# Fitting a minibinder to the helices of Liberibacter FliJ

FliJ is a small helical protein of the bacterial flagellar export machinery, and the target here was the version from Liberibacter. The site lay along its helices, where leucines and aromatic rings sat among charged side chains.

Target sequence: MRFRDSKKICKILSVQHCLKSVAEVNLTCTILERKKINILREELINSINSTALTNPLLASHYSRFYHYLSDNDKKISSLQSTQEHILLSEKAKIDRLTEMTDRIHILEERQFEDKNNEENIEQKIIFNAVSRKFMSL

The starting minibinder, 89 residues long: MSEDDDKDLEQSGKKFPALKELFKLVKKLQKTKDPKKREKIQRKAFKFAENLPDSEIEKIASNPKILRDYLKMFKLVARQEKIEKKLNK

The two are predicted to dock like this:
């Protein structure tokens, strides 16, 4: 019973570590996508600055693309924030399960020690009672 | 203007109507020597860009390779007119 319950928690903990790993991969992919968008935004700013005086219509056209990339980054930033909260939640679940495993192990050790102490006390009581009976006689 | 660049741009044009239209104007500009006709082609490209719907801009902006190809085509169309006019008497 005790050993089976501990194994069940360990299996759940193993699944939880996999879920954490999936959350980490998802967050990493999102961060990398934002990096790509920001590189393009930098290229567009450089193009806008280099054409603003000589070809304002081209700079305006580049600015339309910059605006849409900025809007996309805002949307992905919201996704990143959500993914960060999910990852923290998975870490918290792992922490709670680990604490449960530690508490169960401590409690089971105490129960084993208490049972041994009770048996030792009972043996001493019986021995003392038998010894008294023989001494009075 | 490498031949490899032209092949890459042509492939992007086949997949995206906006890039296909712009690529046609780039080809016309490359074949045209008359300064007045070159100026007319350039104006068509800028008017195309001004009239490009937001939905097409969003599609292009969503794909980094396509955006780079589009900007490259536009750079070819928008070459400095003062320098080209001096060269294309």
């Amino acid at each position: 019973m005790r050993f089976r319950d501990s194994k069940k928690i360990c299996k759940i903990l193993s699944v939880q570590h996999c879920l954490k790993s999936v959350a980490e991969v998802n967050l990493t992919c999102t961060i990398l996508e934002r990096k790509k968008i920001n590189i393009l935004r930098e290229e567009l700013i450089n193009s806008i600055n280099s054409t603003a005086l000589t070809n304002p219509l081209l700079a305006s056209h580049y600015s339309r693309f910059y605006h849409y990339l900025s809007d996309n980054d805002k949307k992905i930033s919201s996704l990143q924030s959500t993914q960060e909260h999910i990852l923290l939640s998975e870490k918290a679940k792992i922490d709670r399960l680990t604490e449960m495993t530690d508490r169960i192990h401590i409690l089971e050790e105490r129960q084993f020690e208490d049972k041994n102490n009770e048996e030792n006390i009972e043996q001493k009581i019986i021995f003392n009672a038998v010894s008294r009976k023989f001494m009075s006689l | 203007m490498s031949e490899d660049d032209d092949k890459d741009l042509e492939q992007s044009g086949k997949k995206f109507p906006a890039l296909k239209e712009l690529f046609k104007l780039v080809k016309k500009l490359q074949k045209t020597k008359d300064p007045k006709k070159r100026e007319k082609i350039q104006r068509k490209a800028f008017k195309f860009a001004e009239n490009l719907p937001d939905s097409e801009i969003e599609k292009i902006a969503s794909n980094p390779k396509i955006l780079r190809d589009y900007l490259k085509m536009f750079k070819l169309v928008a070459r400095q007119e003062k320098i080209e006019k001096k060269l294309n008497k």

All structures and effects on binding described here were computed, and none was measured. Each mutant was made from, and compared with, the best design up to that point, called the parent sequence. Swaps always refer to the binder, and target residues are marked as FliJ's.

## The aromatic patch and its hydrophobic neighbors

The mutant p.Ile57Val/p.Tyr70Thr was a far poorer predicted binder. In the parent sequence, Ile57 on helix 4 rested against FliJ Arg64, Phe65 and Tyr68, while Tyr70 on helix 5 lay against FliJ His61 and Phe65 and hydrogen-bonded to the histidine. No reliable complex emerged for the mutant. Both replacements were smaller, so they probably left this aromatic patch poorly covered.

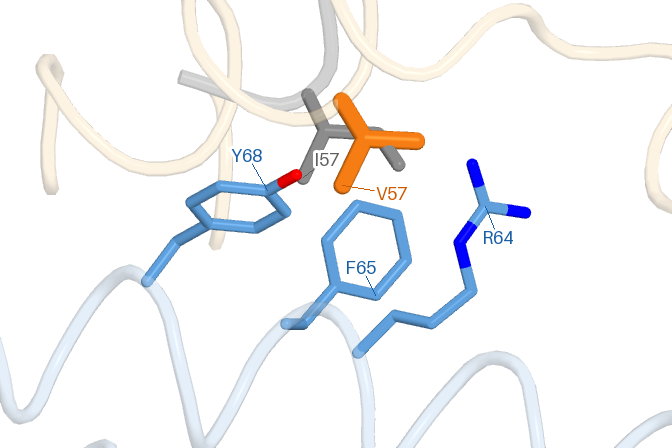
The p.Ile57Val swap beside FliJ Arg64, Phe65 and Tyr68, with the old side chain gray, the new one orange and target residues blue. Dashes in these pictures mark polar contacts in a single prediction; the description keeps to bonds found in a majority of the models.

With p.Phe46Arg/p.Leu71Ile, predicted binding was much weaker. Binder Phe46 on helix 3 had only grazed FliJ Asn55 and Leu58, whereas Leu71 on helix 5 had nestled against FliJ Leu44 and Tyr62. The mutant could not be placed with confidence. A new charge near a leucine, or isoleucine's branching close to the backbone, may have spoiled the fit.

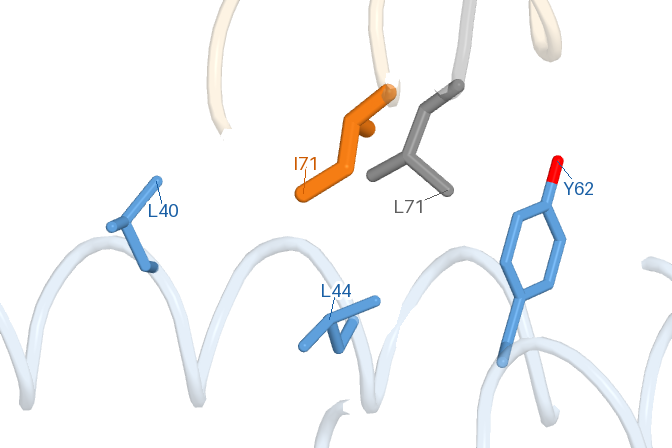
The p.Leu71Ile swap with FliJ Leu40, Leu44 and Tyr62.

The calculation strongly disfavored p.Ala61Glu/p.Phe74Ser. Binder Ala61 on helix 4 had touched FliJ Leu69, and Phe74 on helix 5 had covered FliJ Leu58 and His61. Each swap put a polar group where a nonpolar one had met a leucine, which could explain why no convincing binding mode remained.

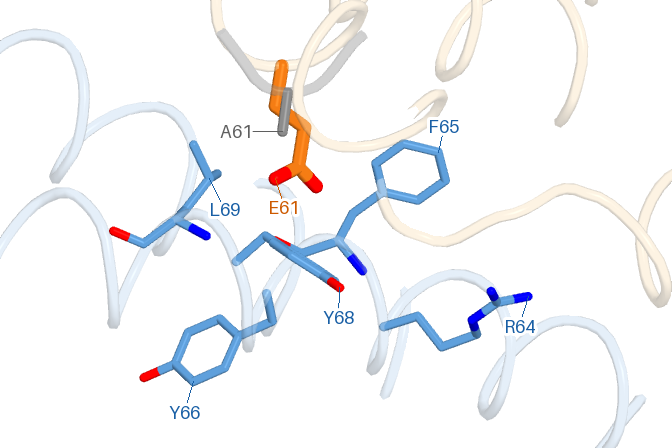
The p.Ala61Glu swap, laid onto the parent's pose, near FliJ Phe65, Tyr68 and Leu69.

The mutant p.Phe46Val/p.Ile57Leu underperformed badly in silico, and its position on the target was uncertain. Leucine matches isoleucine in size but branches differently, so the surface around FliJ Arg64 and Phe65 may have required a particular shape. Losing the binder's ring at position 46 could equally have been responsible.

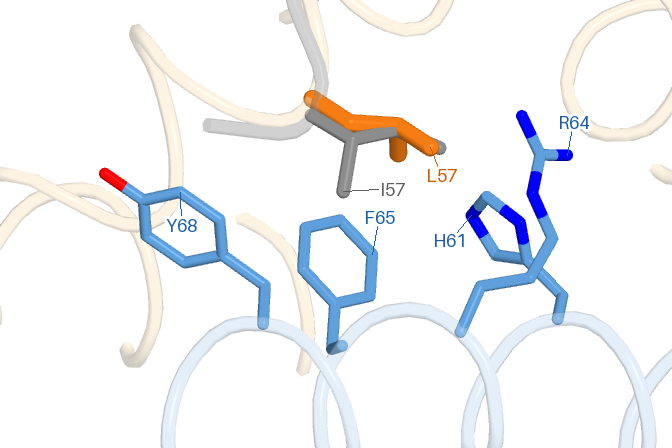
The p.Ile57Leu swap among FliJ His61, Arg64, Phe65 and Tyr68.

Predicted binding was weaker for p.Arg68Gly/p.Tyr70His. Binder Arg68 on helix 5 had leaned on FliJ Leu40 and formed a salt bridge with FliJ Glu43. Glycine has no side chain for either job and tends to loosen helices, while histidine offered FliJ Phe65 a smaller, more polar ring than tyrosine. These remained inferences, since the mutant gave no dependable complex.

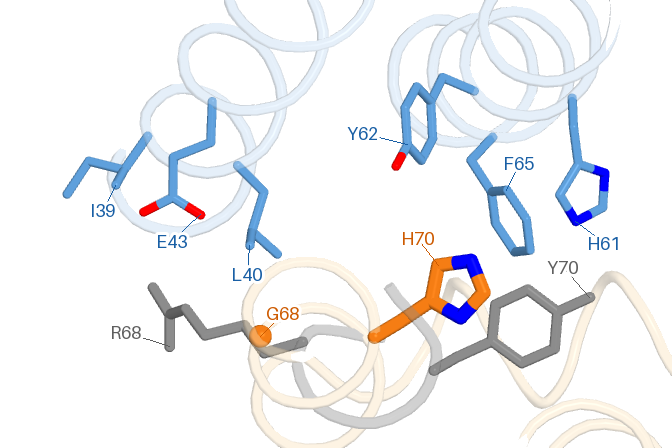
The p.Arg68Gly/p.Tyr70His swaps, laid onto the parent's pose, with FliJ Leu40, Glu43, His61 and Phe65.

The pair p.Leu67Met/p.Tyr70Arg made a much poorer predicted binder, again without a trustworthy placement. Binder Leu67 on helix 5 had sat among FliJ Leu40, Phe65 and Leu69. Methionine kept that greasy character with more flexibility, but arginine replaced the neighboring aromatic ring with a charged chain, plausibly the more disruptive change.

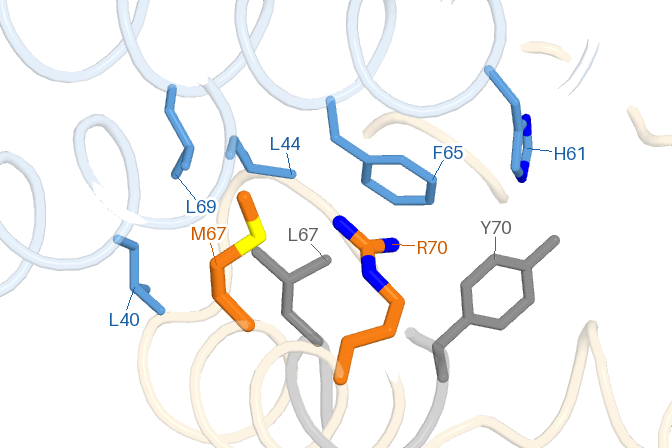
The p.Leu67Met/p.Tyr70Arg swaps, overlaid on the parent's pose, with FliJ Leu40, His61, Phe65 and Leu69.

The mutant p.Ala49Leu/p.Tyr70Thr was heavily disfavored by the calculation. Binder Ala49 on helix 3 had tucked against FliJ His61, its backbone hydrogen-bonding to FliJ Arg64. Leucine may have crowded this close approach while threonine removed the binder's ring from the same histidine, though the modelled complex was too uncertain to show it.

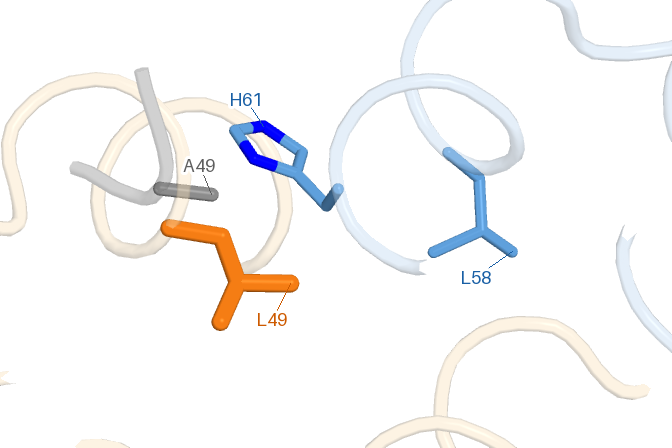
The p.Ala49Leu swap next to FliJ Leu58 and His61.

## Along helix 5 and around the loop before helix 4

The mutant p.Leu71Met/p.Ala78Glu was a far better predicted binder and became the parent sequence. Binder Met71 kept leucine's contacts with FliJ Leu44 and Tyr62 and also reached FliJ Glu43, perhaps because an unbranched chain could follow that surface more closely. Farther along helix 5, Ala78 had merely brushed FliJ Leu58, whereas Glu78 hydrogen-bonded to FliJ Thr51.

The interface also shifted elsewhere. Binder Phe46 settled against FliJ Asn55, the loop residue Leu52 met FliJ His61, and the backbone hydrogen bond of Ala49 moved from FliJ Arg64 to His61. Binder Ile57 lost touch with FliJ Tyr68, as did Phe74 with FliJ His61. Neither swap could be credited alone.

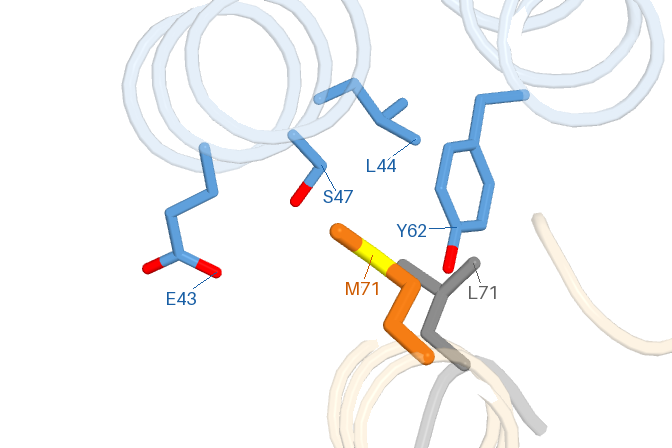
The p.Leu71Met swap with FliJ Glu43, Leu44, Ser47 and Tyr62.

For p.Phe46Tyr/p.Leu52Trp, predicted binding was far weaker. Binder Leu52 had lain against FliJ His61 with its backbone bonded to FliJ Arg64, and tryptophan may have been too bulky for that spot. The added hydroxyl at position 46, near FliJ Asn55, was another possible cause. No credible arrangement of the chains was found.

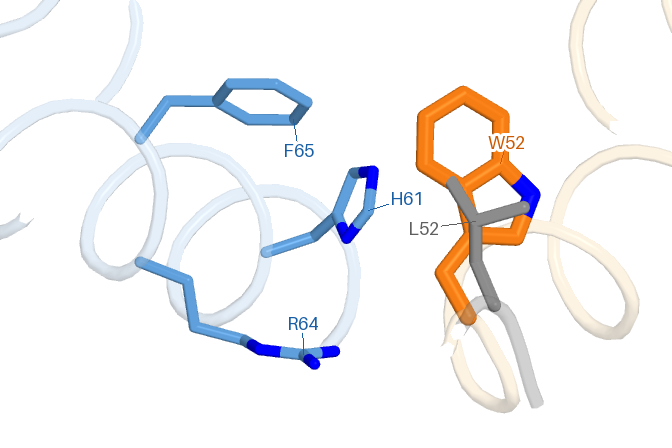
The p.Leu52Trp swap beside FliJ His61, Arg64 and Phe65.

The mutant p.Ile57Val/p.Arg68Lys underperformed in silico. Binder Val57 still met FliJ Arg64 and Phe65, but Lys68 only skimmed FliJ Leu40 and lost the salt bridge to FliJ Glu43, suggesting that positive charge alone could not replace arginine's reach and broad tip. Although binder Leu67 gained contact with FliJ Leu69, Phe46 parted from FliJ Asn55 and Glu78 lost its bond to FliJ Thr51.

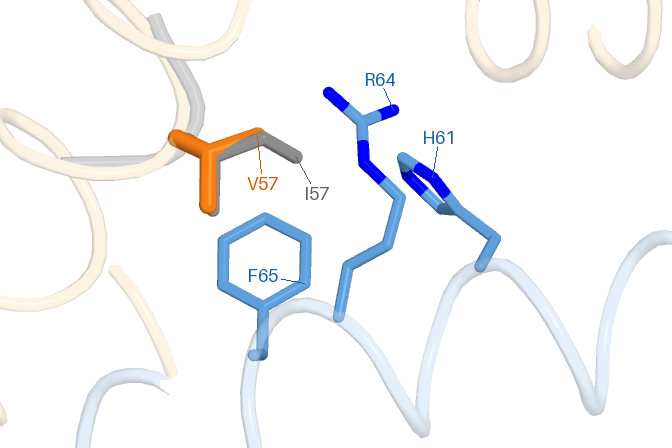
The p.Ile57Val swap with FliJ His61, Arg64 and Phe65.

Predicted binding was about unchanged with p.Phe74Tyr/p.Glu78Ala, so the parent sequence stayed. Binder Tyr74 covered FliJ Leu58 as phenylalanine had, while Ala78 gave up the hydrogen bond to FliJ Thr51 and scarcely reached that leucine. The bond therefore seemed dispensable, pointing toward Met71 as the source of the earlier gain, unless the tyrosine had offset a loss.

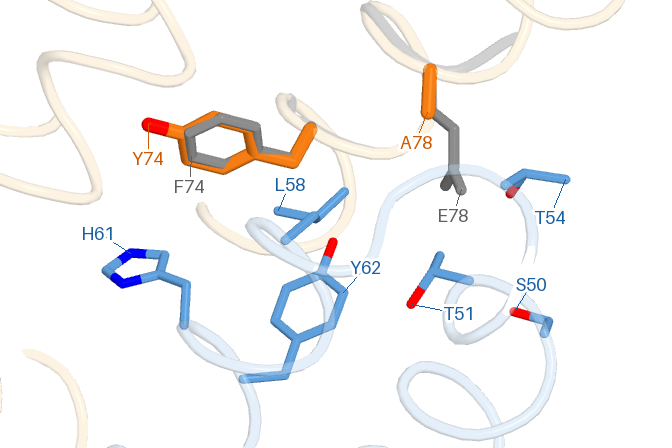
The p.Phe74Tyr/p.Glu78Ala swaps near FliJ Thr51, Thr54, Leu58 and His61.

## The edges of the site

The calculation favored p.Ser62Asp/p.Val77Ile, which became the parent sequence. Binder Ser62 on helix 4 had hydrogen-bonded to FliJ Tyr68, and aspartate kept that bond while also pressing against the tyrosine. A carboxylate is a good partner for a phenolic hydroxyl, which may have helped. Binder Ala61 also gained contact with FliJ Leu69, and Glu78 a hydrogen bond to FliJ Thr54. Position 77 on helix 5 had no lasting target contact before or after, although isoleucine could have contributed from within the binder.

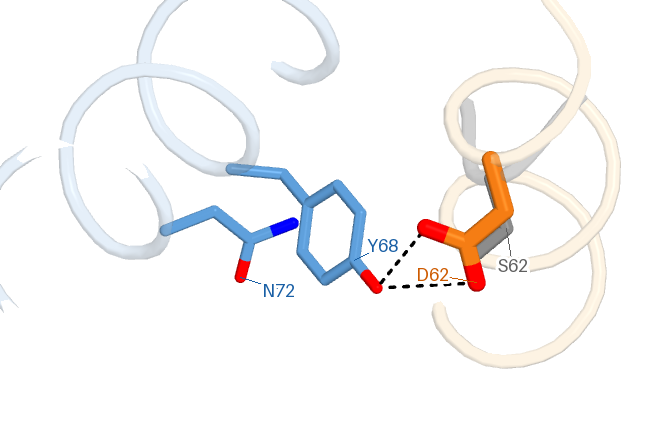
The p.Ser62Asp swap beside FliJ Tyr68 and Asn72.

The mutant p.Ala49Leu/p.Ile57Val was a much poorer predicted binder. Binder Leu49 touched FliJ Leu58 as well as His61, but its backbone hydrogen bond to the histidine disappeared. Val57 kept isoleucine's partners, while binder Arg68 no longer packed against FliJ Glu43. Extra bulk at position 49 may have held the backbone away from the target, adding to any cost of the valine.

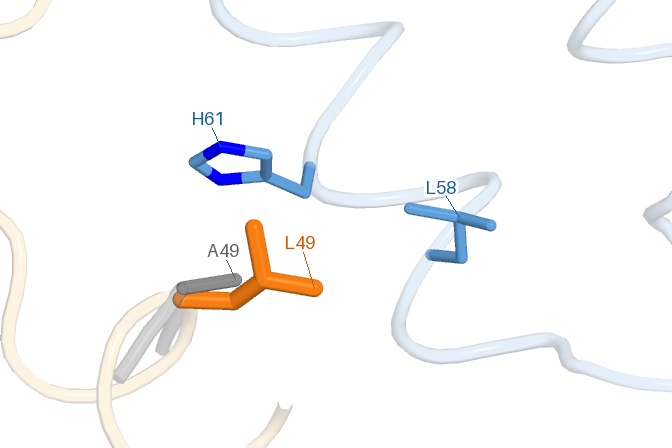
The p.Ala49Leu swap with FliJ Leu58 and His61.

The pair p.Glu81Gln/p.Lys86Ser performed about the same in silico and was not kept. Neither of these helix 5 positions had engaged the target consistently. Gln81 now brushed FliJ Asn55 and Ser86 stayed uninvolved, while binder Glu78 traded its bond to FliJ Thr54 for contact with FliJ Leu58. The swaps probably lay too far out to matter much.

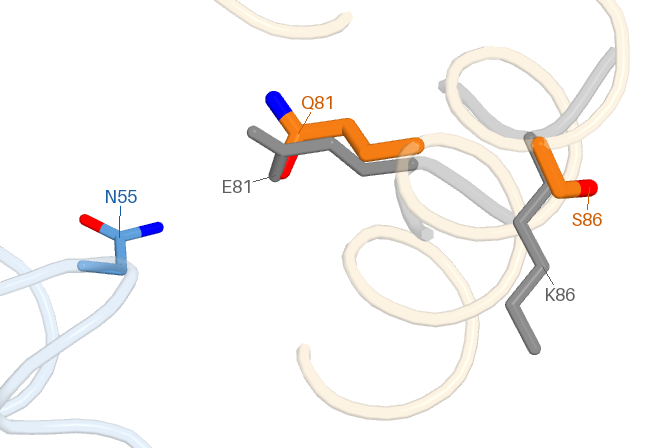
The p.Glu81Gln/p.Lys86Ser swaps with FliJ Asn55.

## Around FliJ Leu58, His61 and Phe65

Predicted binding was far weaker for p.Phe46Ser/p.Ile57Val, with no well-defined complex. Serine removed the ring that had rested on FliJ Asn55, and valine shortened the side chain facing FliJ Arg64 and Phe65. Other Val57 mutants had still docked, which cast suspicion on the serine without isolating it.

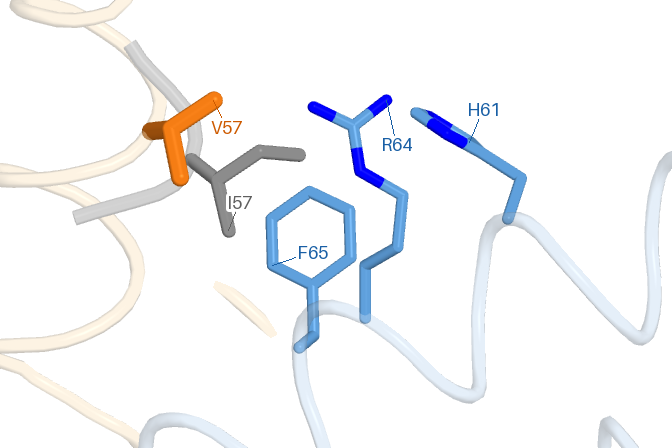
The p.Ile57Val swap, laid onto the parent's pose, with FliJ His61, Arg64 and Phe65.

Repeated on the current parent sequence, p.Ile57Val/p.Tyr70Thr was strongly disfavored by the calculation and again could not be placed reliably. The swaps adopted in between apparently could not make up for thinner packing on FliJ Phe65 and the loss of the tyrosine that bonded to FliJ His61.

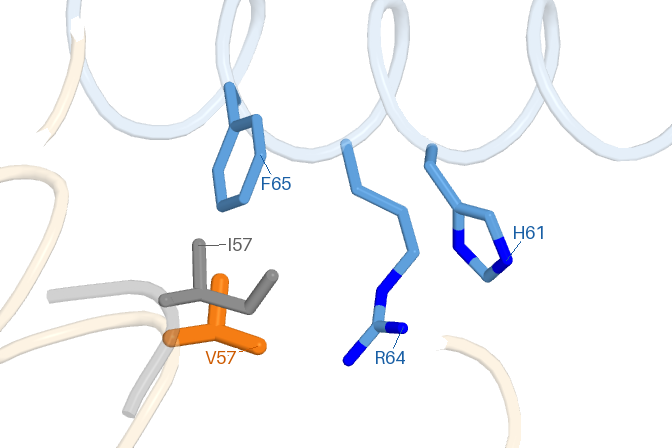
The p.Ile57Val swap facing FliJ His61, Arg64 and Phe65.

The mutant p.Ala49Leu/p.Phe74Asp underperformed by a wide margin in silico, and its binding mode was unresolved. Leucine added bulk where binder Ala49 had closely approached FliJ His61, and aspartate put a charge where Phe74 had covered FliJ Leu58. Burying a carboxylate against a leucine is costly, so either swap could have done harm.

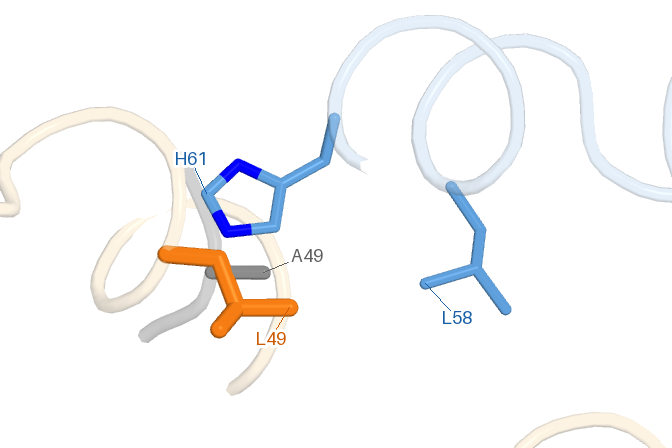
The p.Ala49Leu swap near FliJ Leu58 and His61.

## The interface as a whole

The best design carried p.Ser62Asp/p.Leu71Met/p.Val77Ile/p.Ala78Glu. It was a far better predicted binder than the starting design, with a confidently modelled interface.

Final sequence: MSEDDDKDLEQSGKKFPALKELFKLVKKLQKTKDPKKREKIQRKAFKFAENLPDSEIEKIADNPKILRDYMKMFKLIERQEKIEKKLNK

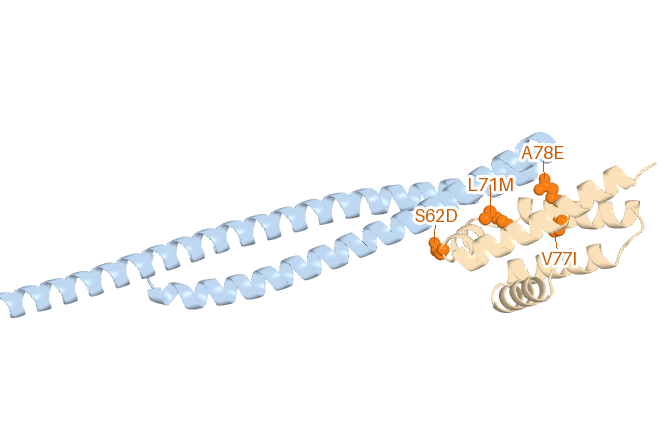
The whole final complex, with FliJ pale blue, the binder pale orange and side chains that differ from the start as orange spheres.

The predictions favored a closely fitted nonpolar center. Binder Ile57, Ile60, Leu67 and Tyr70 surrounded FliJ Phe65, with the tyrosine also bonding to FliJ His61. A flexible Met71 suited FliJ Leu44 and Tyr62, and an aromatic ring at position 74, either phenylalanine or tyrosine, covered FliJ Leu58. A small Ala49 and a medium-sized Leu52 appeared to let the binder's backbone bond to FliJ His61 and Arg64, while Phe46 rested on FliJ Asn55.

Around that center, the favored design paired binder Arg68 with FliJ Glu43, Asp54 with FliJ Arg64, and Asp62 with FliJ Tyr68. Binder Glu78 reached FliJ Thr51 and Thr54 but seemed optional. Because swaps always came in pairs, the lessons for single positions remained tentative. The predictions disfavored mutants that replaced binder Phe46, Ile57, Arg68 or Tyr70, added bulk at 49 or 52, or set a charged or small polar side chain against FliJ's leucines from binder position 61 or 74.